User: The target is a DUF4907 domain-containing protein from Flavobacterium: MFLFVSCNKAESFKVQSLKTNSGWGYTISKDDKIIIKQTVIPVISDNKSFKTEKEALSVGNLVLQKLKDDLSPTVTKKDLFLLAIKT

The starting nanobody, numbered sequentially along its chain, is: QLQLQESGPGLVKPSETLSLTCTVSGGSVSTEGYGWGWIRQPPGKGLEWIGHINSSTYVGYNPSLENRVTISVDTSKNQFSLKLSSVTAADTAVYYCARFLIRSYYRTYLDYRGQGTLVTVSS

A model of the two together, with the target as the first chain:
Amino acid sequence: MFLFVSCNKAESFKVQSLKTNSGWGYTISKDDKIIIKQTVIPVISDNKSFKTEKEALSVGNLVLQKLKDDLSPTVTKKDLFLLAIKT
Amino acid sequence: QLQLQESGPGLVKPSETLSLTCTVSGGSVSTEGYGWGWIRQPPGKGLEWIGHINSSTYVGYNPSLENRVTISVDTSKNQFSLKLSSVTAADTAVYYCARFLIRSYYRTYLDYRGQGTLVTVSS
């Protein structure tokens, strides 16, 4: 049986965790070049990093999905609430 | 009426950091739906987007500039800034601060720009 694999360009965005002085953040790269670097919890005015790598990645993966869906990569207060991000 | 005014040194030595500030009047850097950032035009070339930041601290970068770019905002002074590290002669350009309308990462539109300031990288 011959399997046809189409040579379409795969999605090139990647999210990675980033250790910060006060906790965690994330980066998003495109074609191995960083295009977004988030070192603090977005929206929140106290400039604190995410407390855990898991929280940072959950927000980073949401932003990755927004990029894939051609939506604004801006994180909202509702996003943080729905992802149960501790502030 | 919205005005954007660039300030900073016009001459930067190779390997040093290019640093520019944009002062916003007639509007607020905190206004939702807009990004604030930088474009440049090297001599004899077209406009190149550098990056932008918005009120949620999202920062988008032109991937060709390889993490040399830092953009920040100071809401108390209604200013935003550019730092471009490790400059070479290729970074000589007219630099413009700008406001962008952000629909998505790929659908970001230049809305307003300043008059521009020439920055020369030279010994």

Expert: All structures and binding outcomes here are computed predictions, not measurements.

User: The first trial is Y58I in CDR2, where the binder's Tyr58 rests against target Ile36 and Pro73. Does it compromise recognition?

Expert: Yes, predicted recognition is compromised, and no reliable binding pose emerges. Isoleucine probably cannot cover the surface the ring does. The starting design remains the parent, the best design so far.

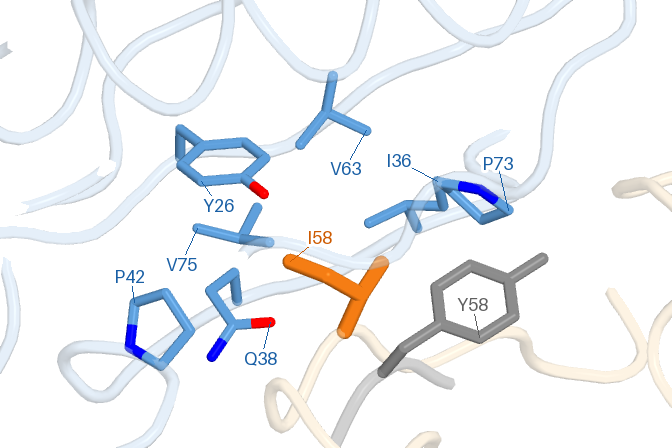
Y58I, with the old side chain gray, the new one orange, and target residues including Ile36 and Pro73 blue. In every panel, a dashed line is a polar contact in that particular model; some don't hold up in repeat predictions, and the text doesn't count them.

User: Binder Val59 in CDR2 only grazes target Ile35, Ile36 and Lys37. Would a V59A variant lose grip?

Expert: No, its predicted grip tightens, and it becomes the parent. Alanine makes the same faint contacts, so they don't explain the gain. A smaller side chain may let CDR2 settle against the target strand.

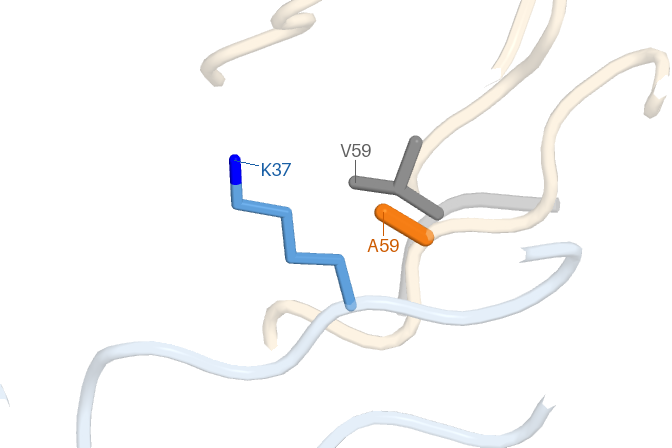
V59A beside target Lys37.

User: Binder Thr57 hydrogen-bonds to target Gln38 through both backbone and side chain, and touches target Val40. Does T57I improve complementarity?

Expert: No, modelled binding worsens. Isoleucine keeps only the backbone bond. Losing both the hydroxyl's bond and the Val40 contact probably outweighs a new contact between binder Tyr106 and target Lys30.

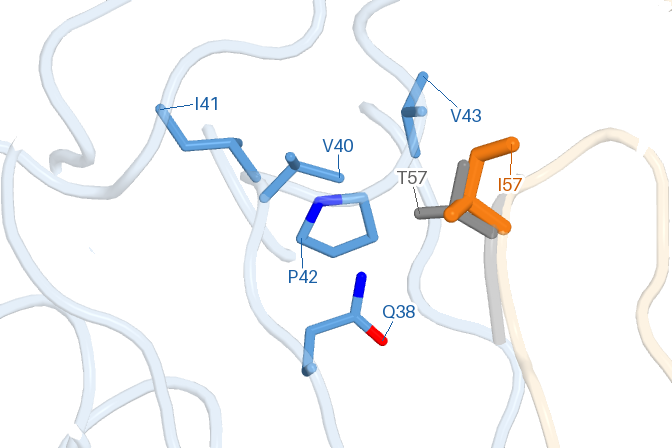
T57I near target Gln38 and Val40.

User: Binder Gly60 in CDR2 brushes target Ile35 and Ile36. Does G60W compromise recognition?

Expert: Yes, predicted recognition suffers badly, with no dependable pose. Tryptophan is probably too bulky to fit so near the target strand.

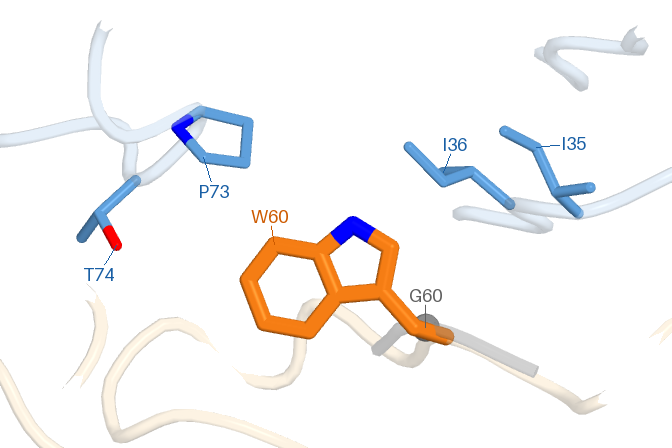
G60W with target Ile35, Ile36, Pro73 and Thr74.

User: In CDR3, binder Tyr106 leans on target Phe13. Would Y106L loosen the grip?

Expert: Yes, the expected grip loosens greatly, and the binder's placement becomes uncertain. Leucine is hydrophobic but may lack the reach and flat face that suit a neighboring aromatic ring.

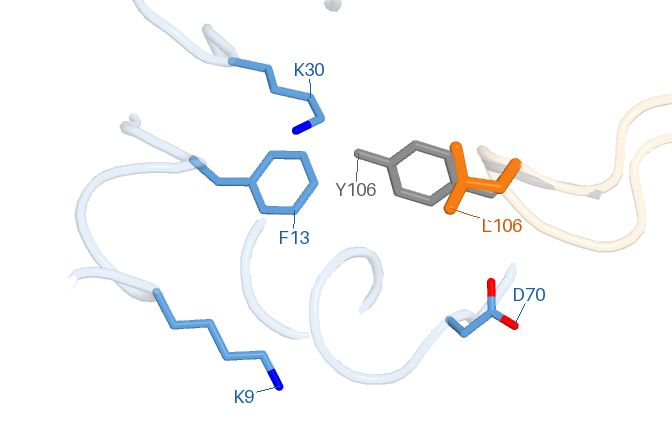
Y106L near target Phe13 and Lys30.

User: Binder Arg103 in CDR3 shares a backbone hydrogen bond with target Ser72. Does R103Y improve the fit?

Expert: No, computed binding is far worse, without a trustworthy pose. Tyrosine could make the same backbone bond, so that contact doesn't explain the loss.

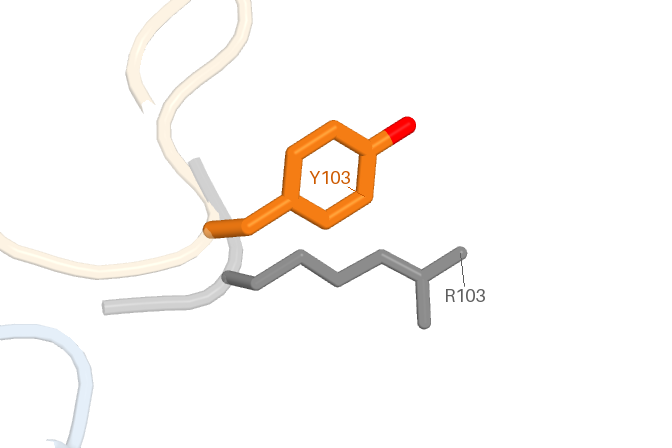
R103Y, with no target residue close enough to draw.

User: Y58D replaces the binder ring lying on target Ile36 and Pro73. Is recognition compromised?

Expert: Yes, severely in the prediction, which finds no convincing pose. Burying a short, charged side chain against this nonpolar patch is probably costly.

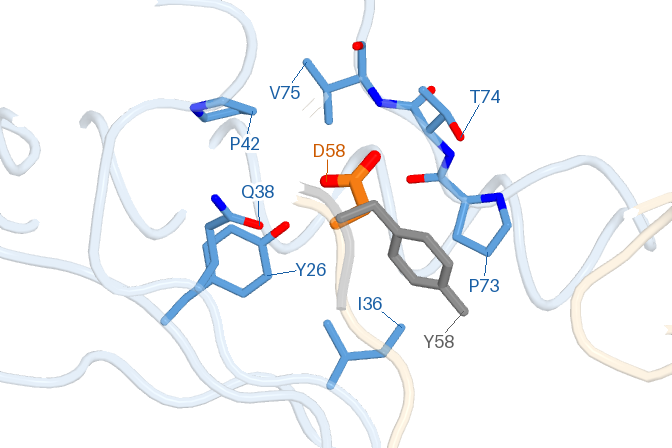
Y58D laid onto the parent's pose, near target Ile36 and Pro73.

User: Binder Asn54 in CDR2 hydrogen-bonds to target Thr74. If the N54S variant were made, would it lose grip?

Expert: Yes, its predicted grip is much looser and its pose unresolved. Serine may be too short to reach Thr74, or it may alter the shape of CDR2.

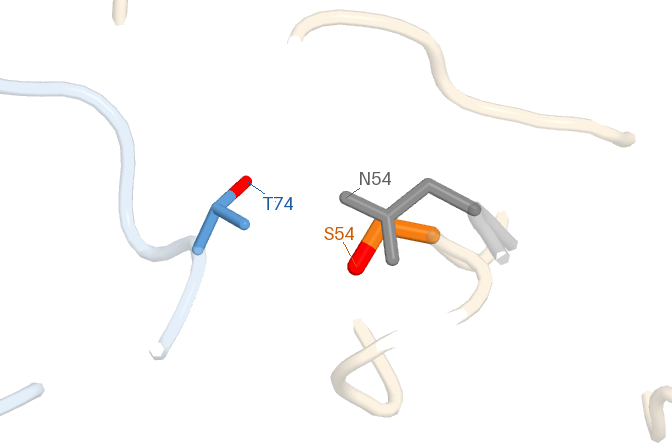
N54S beside target Thr74.

User: The parent's Ala59 lightly touches target Ile35, Ile36 and Lys37. Does A59I improve complementarity?

Expert: No, modelled binding worsens sharply, leaving no reliable pose. Alanine outranks both valine and isoleucine, suggesting that larger, branched side chains fit poorly here.

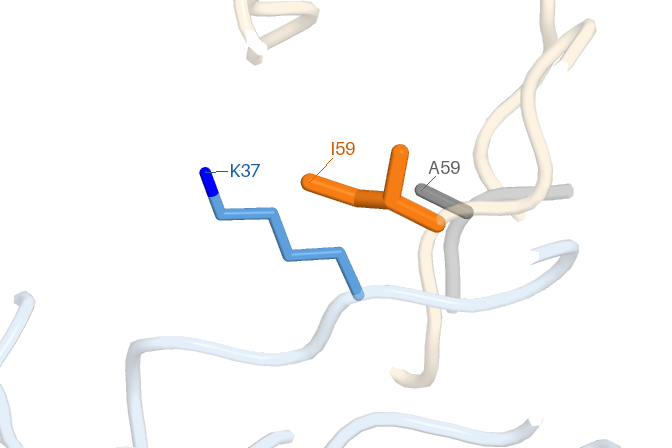
A59I beside target Lys37.

User: Y58F removes just the hydroxyl from the binder ring contacting target Ile36 and Pro73. Does that compromise recognition?

Expert: Yes, predicted recognition falls steeply, and the pose is uncertain. Ring packing alone can't explain this, so the hydroxyl may have a polar role these contacts don't reveal.

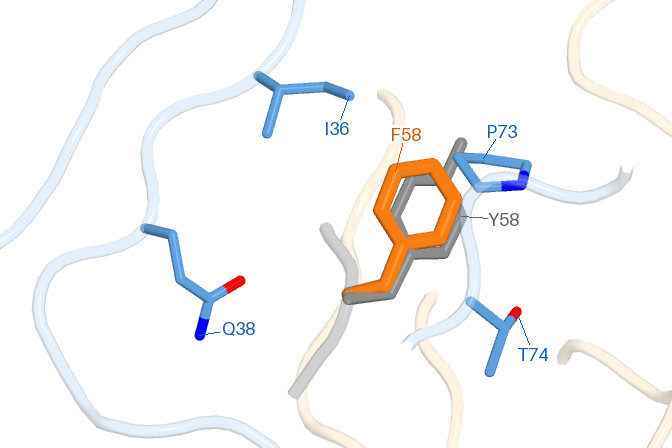
Y58F with target Ile36, Gln38, Pro73 and Thr74.

User: Y58I comes up again, now on the parent carrying V59A, whose Tyr58 still meets target Ile36 and Pro73. Would it lose grip?

Expert: Yes, its expected grip is far weaker, again with no clear pose. The neighboring alanine apparently does not make up for the missing tyrosine.

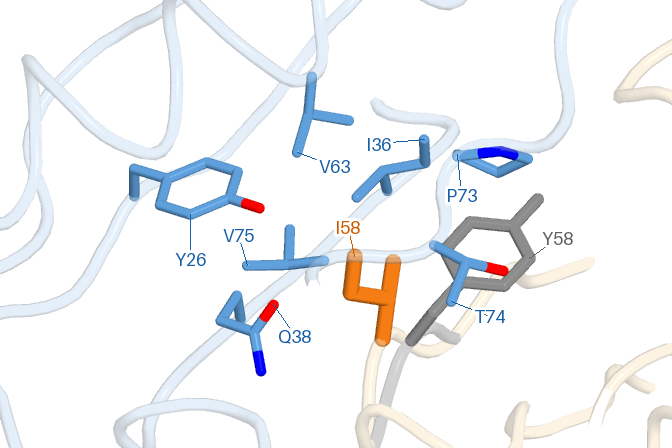
Y58I near target Ile36, Val63 and Pro73.

User: Binder Tyr105 in CDR3 nestles against target Ile35 and Leu67. Does Y105L improve the fit?

Expert: No, computed binding is much worse, and the binder cannot be placed reliably. Leucine probably cannot bridge the target's strand and helix as the longer tyrosine does.

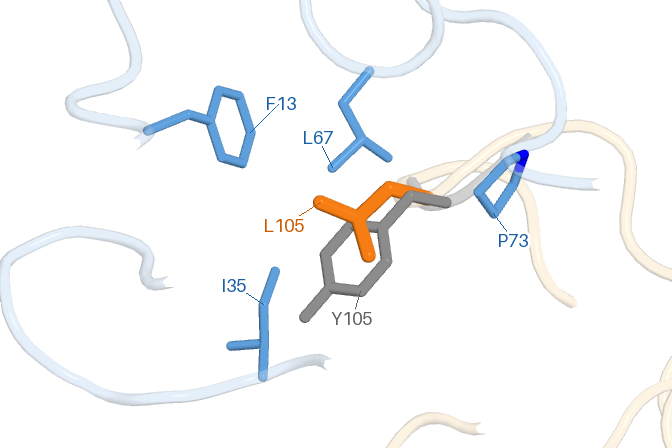
Y105L with target Phe13, Ile35, Leu67 and Pro73.

User: G60V adds a side chain where binder Gly60 skims target Ile35 and Ile36. Does it compromise recognition?

Expert: No, predicted recognition improves, and the swap joins V59A in the parent. Valine itself still makes little contact. Elsewhere, binder Ile102 gains packing against target Pro73, while two hydrogen bonds disappear: binder Asn54 to target Thr74, and the backbone bond from binder Ser56 to target Val43. A modest hydrophobic group may reseat the interface where tryptophan would crowd it.

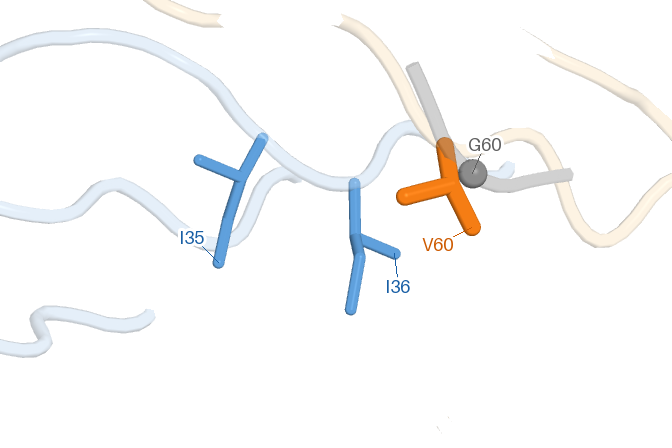
G60V beside target Ile35 and Ile36.

User: In this parent, Tyr58 touches target Ile36, Val63 and Pro73. Would a Y58R variant lose grip?

Expert: Yes, its modelled grip loosens drastically, with no settled pose. Flexible, charged arginine probably suits this hydrophobic patch poorly, and like the other replacements it lacks tyrosine's combination of ring and hydroxyl.

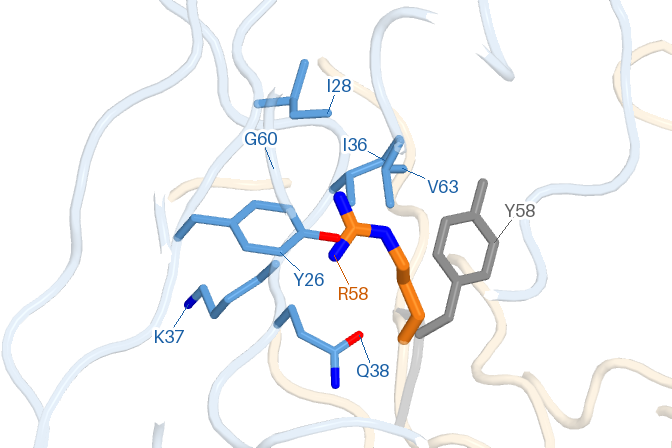
Y58R laid onto the parent's pose, near target Tyr26, Ile36 and Val63.

User: Binder Ser104 in CDR3 hydrogen-bonds to target Asp70 and sits against it and target Leu71. Does S104K improve complementarity?

Expert: No, predicted binding is far worse, and no credible pose appears. Although its charge complements aspartate, lysine is probably too long for a snug site that suits a small hydroxyl.

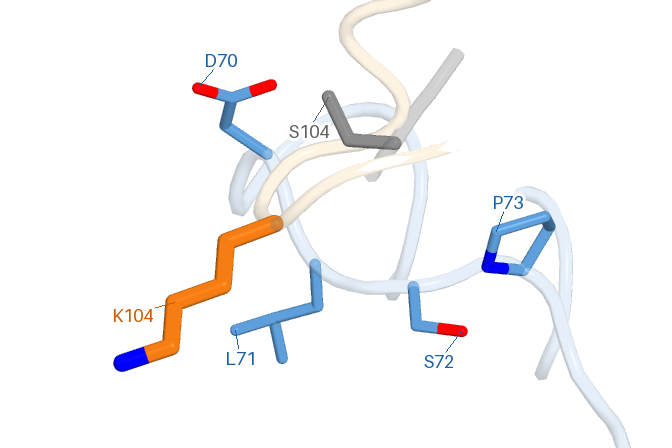
S104K laid onto the parent's pose, near target Asp70 and Leu71.

User: T57I returns, now with G60V present. Binder Thr57 hydrogen-bonds to target Gln38 and contacts target Val40. Does the swap compromise recognition?

Expert: No, predicted recognition improves, making this the parent. Isoleucine gives up the hydrogen bond but this time keeps the Val40 contact. Binder Ser56 also gains packing against target Pro42, and binder Tyr105 against target Ile36. Only G60V separates the parents in the two T57I trials, so it may position CDR2 where added packing repays the lost bond.

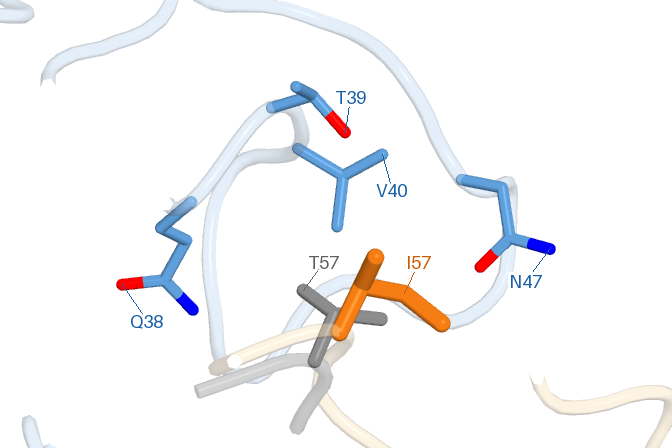
T57I with target Gln38, Thr39, Val40 and Asn47.

User: Binder Arg107 in CDR3 lies against target Asp70, forming a salt bridge and a hydrogen bond to its backbone. Would R107Y loosen the grip?

Expert: Yes, the expected grip weakens greatly, and the pose is in doubt. Neutral tyrosine cannot form the salt bridge, which probably helps anchor CDR3.

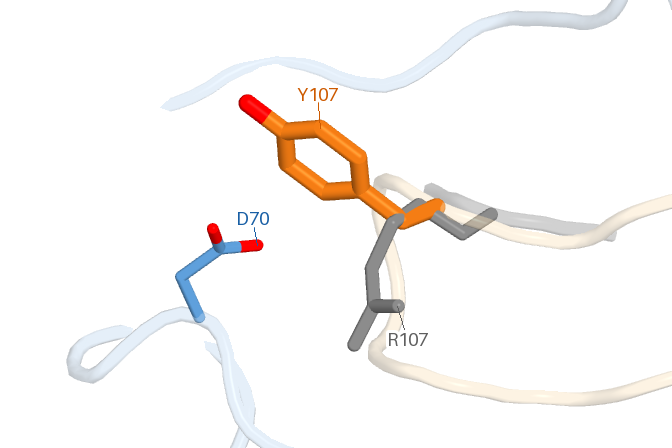
R107Y beside target Asp70.

User: Binder Ser56 in CDR2 touches target Pro42, and its backbone hydrogen-bonds to target Gln38. Does S56V improve the fit?

Expert: No, computed binding drops steeply, without a dependable pose. Branched valine may crowd the proline or shift the backbone away from its bonding partner.

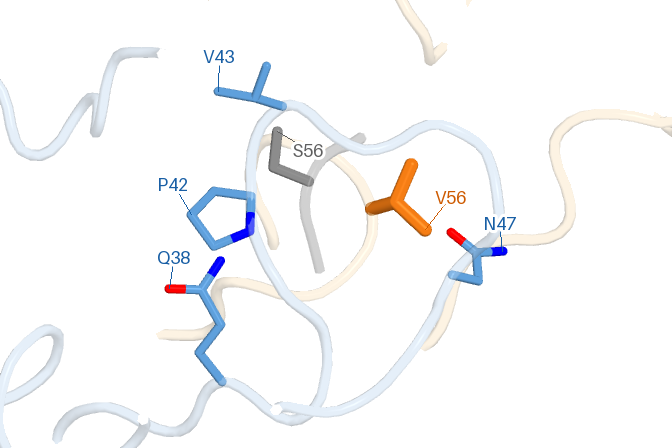
S56V laid onto the parent's pose, near target Gln38 and Pro42.

User: Which design ranks best overall?

Expert: V59A+G60V+T57I, which has a confidently modelled interface and is predicted to bind far better than the start: QLQLQESGPGLVKPSETLSLTCTVSGGSVSTEGYGWGWIRQPPGKGLEWIGHINSSIYAVYNPSLENRVTISVDTSKNQFSLKLSSVTAADTAVYYCARFLIRSYYRTYLDYRGQGTLVTVSS

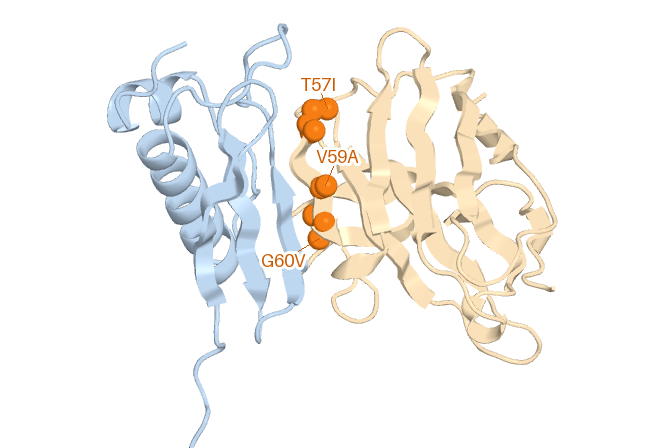
The final complex, with the target pale blue, the binder pale orange, and side chains differing from the start as orange spheres.

User: What does this target want from a binder?

Expert: The predictions favor a CDR2 that pairs with the target strand, through backbone bonds from binder Ala59 and Tyr61 to target Lys37 and Ile35, respectively. They prefer small side chains at binder positions 56 and 59, tyrosine at 58, and valine at 60, which rests on target Ile36 in the final model. Isoleucine at 57 suits target Val40, but helps only once that valine is present.

In CDR3, they favor aromatic Tyr105 and Tyr106 on the hydrophobic surface around target Leu67, with small, polar Ser104 and positive Arg107 holding target Asp70. Binder Asn54 and Arg103 are also preferred, for less clear reasons.

On the binder, the predictions argue against branching at 56 or 59, very large side chains at 60, long ones at 104, losing the charge at 107, and replacing Tyr58, even with phenylalanine.